Side-chain edits in a nanobody designed against DNA topoisomerase IV subunit A

The target was DNA topoisomerase IV subunit A from Flavobacterium.

Target sequence: MLKYLVTFFLIASSIAFSQDLDCTDFRTGEFRYTDPNLSGIIVIRTEKLQIERYEETGEEVHLYIDWISECEYTLTYKKIINPSTKRLKKNMTGKEMPVKILKIEGNVMTYFTKFEGMELTGDLQKILDN

Starting nanobody sequence, numbered sequentially like the target: QVQLVESGGGSVQAGGSLRLSCAASGNFKSLNMFGWFRQGPGKEREGVASIFTKRGRSYYTDSVKGRFTISQDNAKNTIYLQMNSLKPEDTAMYFCAGGTFASPLILAPEFYDYWGRGTQVTVSS

All structures and binding outcomes described here were computed, and none was measured.

The first candidate changed binder phenylalanine 52 to methionine, in CDR2, and ranked far worse than the starting design. Phe52 had rested against Asn37 and Leu38 in a target loop, whereas the edited nanobody could not be placed on the target with confidence. A flexible thioether may have been a poor substitute for a flat, rigid ring against this loop. The starting design remained the incumbent.

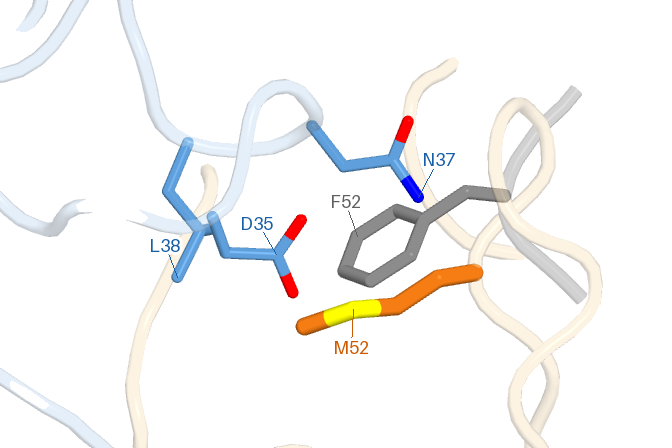
Phenylalanine 52 to methionine, with the old side chain in gray, the new one in orange and target Asp35, Asn37 and Leu38 in blue. Only one of the repeated predictions is pictured each time, with dashes for its possible hydrogen bonds; the text goes by what most predictions agree on, which may be fewer bonds.

The second candidate combined phenylalanine 52 to histidine and arginine 55 to serine, in CDR2, with alanine 102 to tyrosine, in CDR3. It was strongly disfavored by the calculation. Binder Phe52 and Arg55 had together covered target Pro36, Asn37 and Leu38, while Ala102 had grazed target Asn37, Leu38, Ile41 and Tyr54. No reliable binding mode emerged. Reduced coverage of the loop and crowding by the new tyrosine were both plausible causes, but they could not be separated.

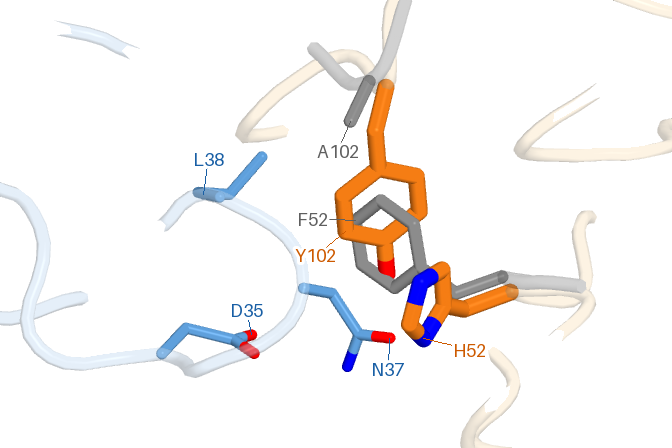
Alanine 102 to tyrosine and phenylalanine 52 to histidine, overlaid on the incumbent's pose beside target Asp35, Asn37 and Leu38.

The third candidate, phenylalanine 101 to leucine in CDR3, outperformed the incumbent in silico. The phenyl ring had contacted target Tyr54 and Thr57. Leucine kept the contact with Tyr54 and lay against Glu59 in place of Thr57, suggesting that a smaller, branched hydrophobic group fitted better against these two strand residues. Leu101 was carried forward.

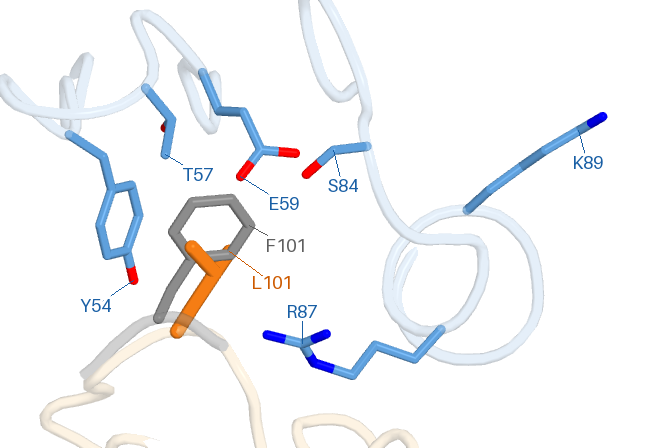
Phenylalanine 101 to leucine, near target Tyr54, Thr57 and Glu59.

The fourth candidate paired alanine 102 to valine with tyrosine 112 to methionine, both in CDR3, and was predicted to be deleterious. In the incumbent, the Ala102 backbone formed a hydrogen bond with target Tyr54, and Tyr112 lightly touched target Arg87. Val102 lost that bond and only brushed target Ile41 and Tyr54, while Met112 found no consistent partner. The nanobody shifted, bringing its Tyr59 against target Met118 and Leu120. Branching at position 102 may have hindered the close approach of the backbone, although neither edit was tested alone.

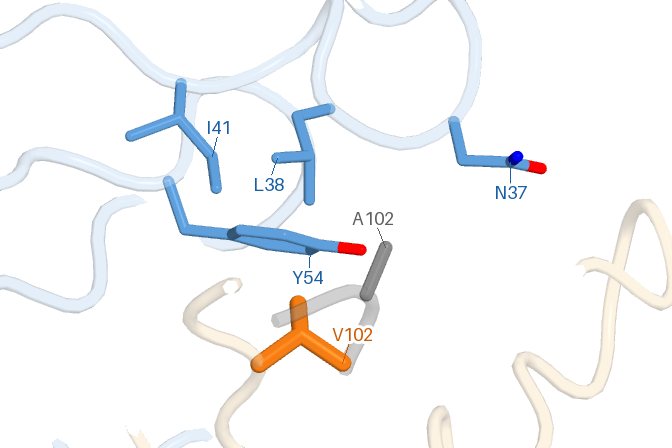
Alanine 102 to valine, among target Asn37, Leu38, Ile41 and Tyr54.

With phenylalanine 111 to lysine, in CDR3, the fifth candidate ranked better. Phe111 had packed against target Tyr77 and Met92, whereas lysine made only a glancing contact with target Arg87. Elsewhere, binder Asp113 gained a hydrogen bond to target Thr85, and binder Leu105 lost contact with target Phe115. Removing the ring may have let CDR3 settle closer to Thr85, but the contacts did not clearly explain the gain. This candidate became the incumbent.

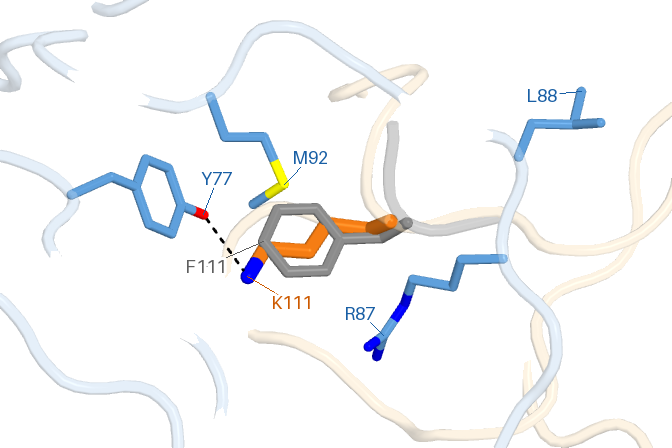
Phenylalanine 111 to lysine, with target Tyr77, Arg87, Leu88 and Met92.

The sixth candidate introduced phenylalanine 52 to tyrosine, arginine 55 to histidine and, in CDR3, alanine 108 to isoleucine. The calculation favored it. Tyr52 preserved the ring contact with target Asn37 and Leu38. His55 stayed against target Pro36 and Asn37 and added a hydrogen bond from its backbone to Asn37. Where Ala108 had scarcely reached target Glu116 and Met118, isoleucine packed against Phe115 and Met118, a nonpolar pair suited to a larger aliphatic group. Binder Leu105 also recovered its contact with target Phe115. No single edit could be credited, and all three were kept.

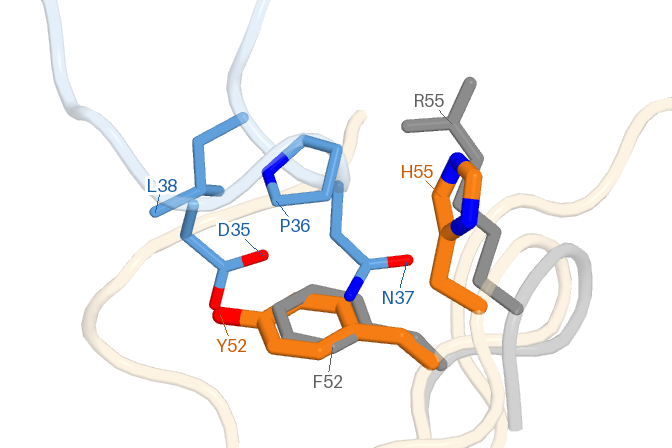
Phenylalanine 52 to tyrosine and arginine 55 to histidine, along target Asp35, Pro36, Asn37 and Leu38.

In the seventh candidate, arginine 57 to lysine in CDR2 was predicted to be neutral. Both side chains formed a salt bridge with target Asp35, so either positive group appeared to serve. Binder Lys111 gained a hydrogen bond to target Tyr77, while binder Leu101 lost contact with target Thr85 and binder Asp113 lost its hydrogen bond to the backbone of target Arg87. The incumbent retained Arg57.

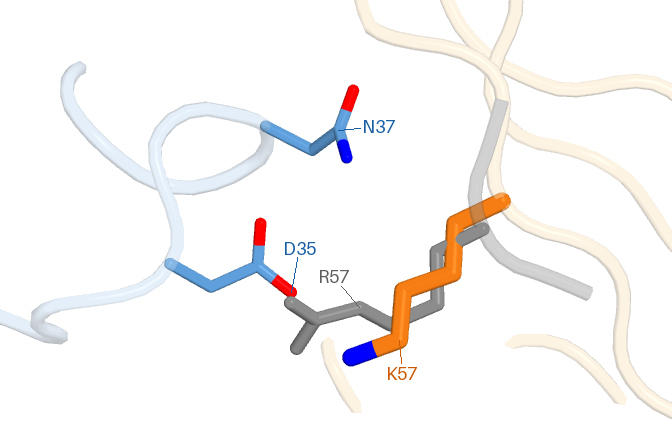
Arginine 57 to lysine, beside target Asp35 and Asn37.

The eighth candidate carried tyrosine 59 to phenylalanine in CDR2, with proline 104 to leucine and tyrosine 112 to leucine in CDR3. It underperformed by a wide margin in silico. Pro104 had sat against target Tyr33 and Leu38, whereas Tyr59 had only skimmed target Asp35 and Leu120, and Tyr112 target Arg87. Loss of the proline, which both made contact and restrained the backbone, was a possible cause, but the modelled complex was too uncertain to interpret.

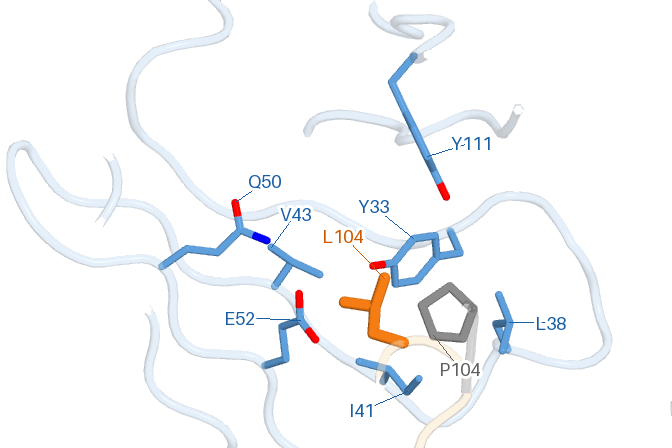
Proline 104 to leucine, overlaid on the incumbent's pose near target Tyr33, Leu38, Ile41 and Glu52.

Tyrosine 52 to glycine and leucine 101 to histidine made up the ninth candidate, which ranked far worse. One edit removed the ring lying on target Asn37 and Leu38. The other put a polar ring where leucine had met target Tyr54, Glu59 and Thr85. No dependable pose was obtained. The result was consistent with a need for an aromatic ring at binder position 52, though His101 may also have contributed.

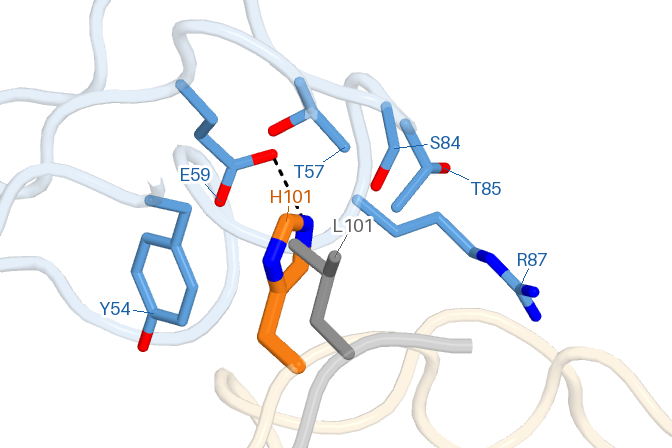
Leucine 101 to histidine, with target Tyr54, Thr57, Glu59 and Thr85.

The tenth candidate joined arginine 57 to histidine with tyrosine 112 to lysine, a combination expected to hurt severely. Arg57 had paired with target Asp35, and Tyr112 had lain just within reach of target Arg87. The edited nanobody had no well-defined position on the target. A mostly uncharged histidine would probably forfeit the salt bridge, and lysine could be repelled by Arg87, so either edit might have been responsible.

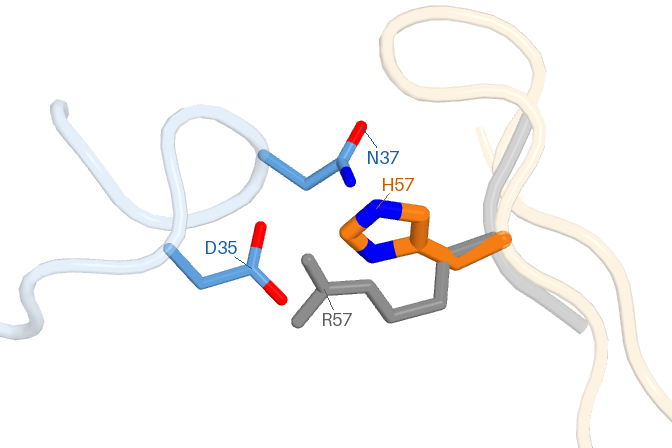
Arginine 57 to histidine, overlaid on the incumbent's pose beside target Asp35 and Asn37.

The eleventh candidate, with proline 104 to tyrosine and aspartate 113 to serine in CDR3, was heavily disfavored by the calculation. Pro104 had contacted target Tyr33 and Leu38. Asp113 had lain against target Thr85 and Arg87, forming hydrogen bonds to the former and to the backbone of the latter. Serine is shorter and uncharged and may have been unable to hold this loop, but the placement was too doubtful to assign new contacts.

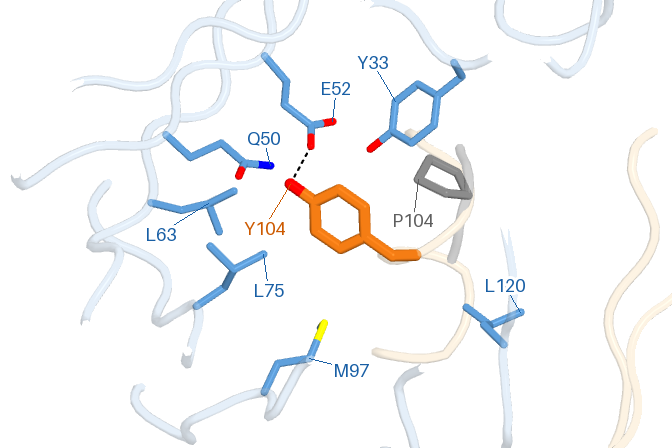
Proline 104 to tyrosine, with target Tyr33, Glu52, Met97 and Leu120.

The twelfth candidate contained proline 104 to tyrosine alone and ranked worse than the incumbent. Tyrosine kept the contact with target Tyr33, gave up Leu38, and reached Met97 and Glu52, forming a hydrogen bond with the glutamate. However, binder Leu101 parted from target Thr85, and binder Asp113 lost its bond to the target Arg87 backbone. Accommodating the ring may therefore have carried a cost elsewhere in CDR3. The setback was smaller than for the eleventh candidate, implying that Ser113 had done additional harm there.

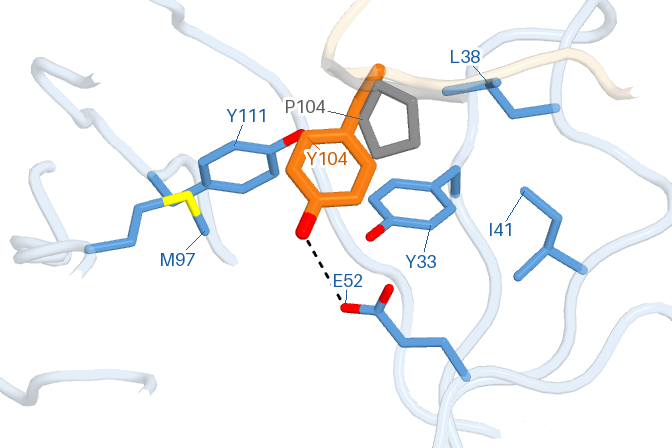
Proline 104 to tyrosine, among target Tyr33, Leu38, Glu52 and Met97.

The thirteenth candidate combined leucine 101 to threonine, isoleucine 108 to leucine and aspartate 113 to serine, and was predicted to be strongly deleterious. Contacts thinned at every edited site. Thr101 retained only target Tyr54, Leu108 kept target Met118 but lost Phe115, and Ser113 merely grazed target Arg87 without the aspartate's hydrogen bonds. The bond from the binder Ala102 backbone to target Tyr54 also disappeared, as did the contact between binder Leu105 and target Phe115. Binder Thr61 gained a hydrogen bond to the target Gly117 backbone, and binder Glu110 was no longer close to the like-charged target Glu116, but these changes evidently did not compensate.

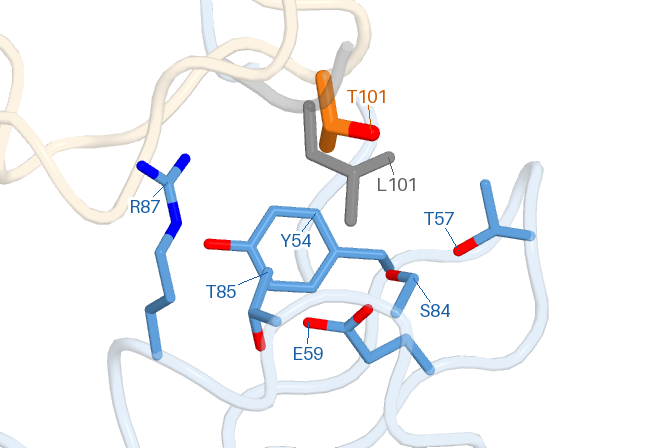
Leucine 101 to threonine, near target Tyr54, Glu59 and Thr85.

The fourteenth candidate coupled glycine 56 to proline, in CDR2, with proline 104 to tyrosine, and outperformed the incumbent in silico. Tyr104 again met target Tyr33, Glu52 and Met97 with a hydrogen bond to Glu52, and now also reached Leu120. Binder Leu105 gained contact with target Met118, while binder Leu101 lost target Thr85. Gly56 had lightly touched target Asn37, and Pro56 made no lasting contact. Because Tyr104 alone had ranked worse, Pro56 made the difference in this pairing. Its own contacts did not explain why, although it may have stiffened CDR2 in a useful conformation. Both edits were carried forward.

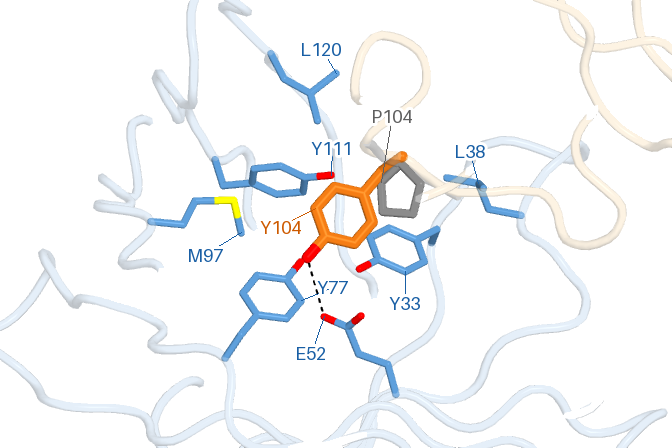
Proline 104 to tyrosine, with target Tyr33, Leu38, Glu52, Met97 and Leu120.

The fifteenth candidate changed glutamate 110 to lysine in CDR3, an edit expected to hurt. Glu110 had rested on target Asn91 and Met92 and formed a salt bridge with Lys95, despite lying near the negatively charged Glu116. Lysine kept only the Met92 contact, which binder Lys111 now shared. The salt bridge appeared to be worth more than relief of the repulsion, and Glu110 was retained.

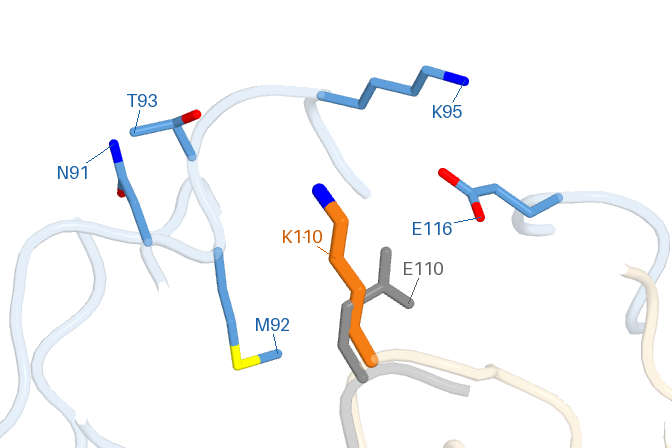
Glutamate 110 to lysine, beside target Asn91, Met92, Lys95 and Glu116.

With tyrosine 104 to arginine, the sixteenth candidate ranked about level with the incumbent. Arginine stayed against target Tyr33 and Leu120, formed a hydrogen bond to Tyr33, and engaged Glu52 through a salt bridge. Contact with target Met97 was lost, as was that between binder Glu110 and target Asn91. The added charge pairing may have roughly offset the reduced packing. Tyr104 stayed in place.

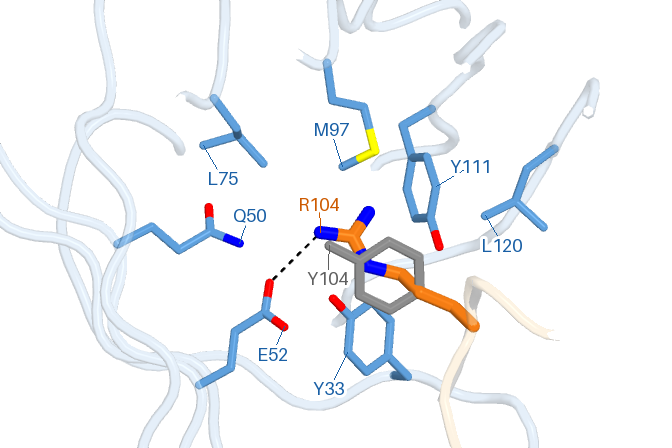
Tyrosine 104 to arginine, among target Tyr33, Glu52, Met97 and Leu120.

The best design overall was the fourteenth candidate, which ranked far better than the start and had a confidently predicted interface. It carried phenylalanine 52 to tyrosine, arginine 55 to histidine, glycine 56 to proline, phenylalanine 101 to leucine, proline 104 to tyrosine, alanine 108 to isoleucine and phenylalanine 111 to lysine.

Final nanobody sequence: QVQLVESGGGSVQAGGSLRLSCAASGNFKSLNMFGWFRQGPGKEREGVASIYTKHPRSYYTDSVKGRFTISQDNAKNTIYLQMNSLKPEDTAMYFCAGGTLASYLILIPEKYDYWGRGTQVTVSS

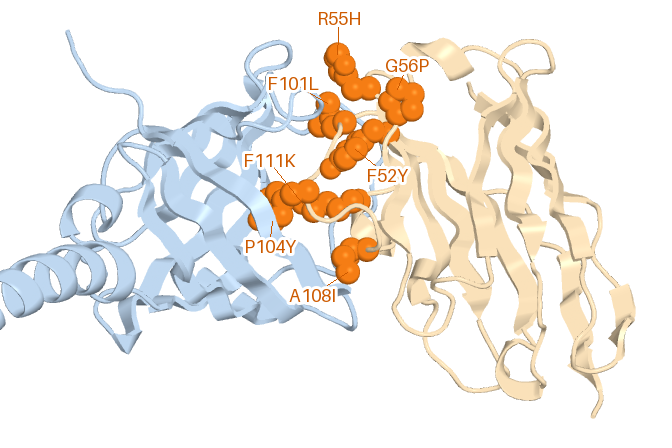
The whole final complex, with the target in pale blue, the binder in pale orange and the side chains that differ from the start as orange spheres.

In CDR2, the predictions favored covering target Pro36, Asn37 and Leu38 with tyrosine or phenylalanine at binder position 52 and histidine or arginine at 55. Either arginine or lysine at 57 suited target Asp35. In CDR3, they favored leucine at 101 and a small alanine at 102 against target Tyr54, and aliphatic side chains at 105, 107 and 108 over the patch formed by target Phe115 and Met118. Tyrosine or arginine at binder position 104 suited target Tyr33 and Glu52 when Pro56 was present. Acidic residues were preferred at binder positions 110 and 113, facing target Lys95 and Thr85 respectively, and lysine was preferred to phenylalanine at 111. The calculations argued against methionine at 52, charge reversal at 110, serine at 113 and tyrosine at 104 without Pro56. Larger residues at 102, histidine at 57 and replacements of Tyr112 appeared only in disfavored combinations, so their individual effects remained uncertain.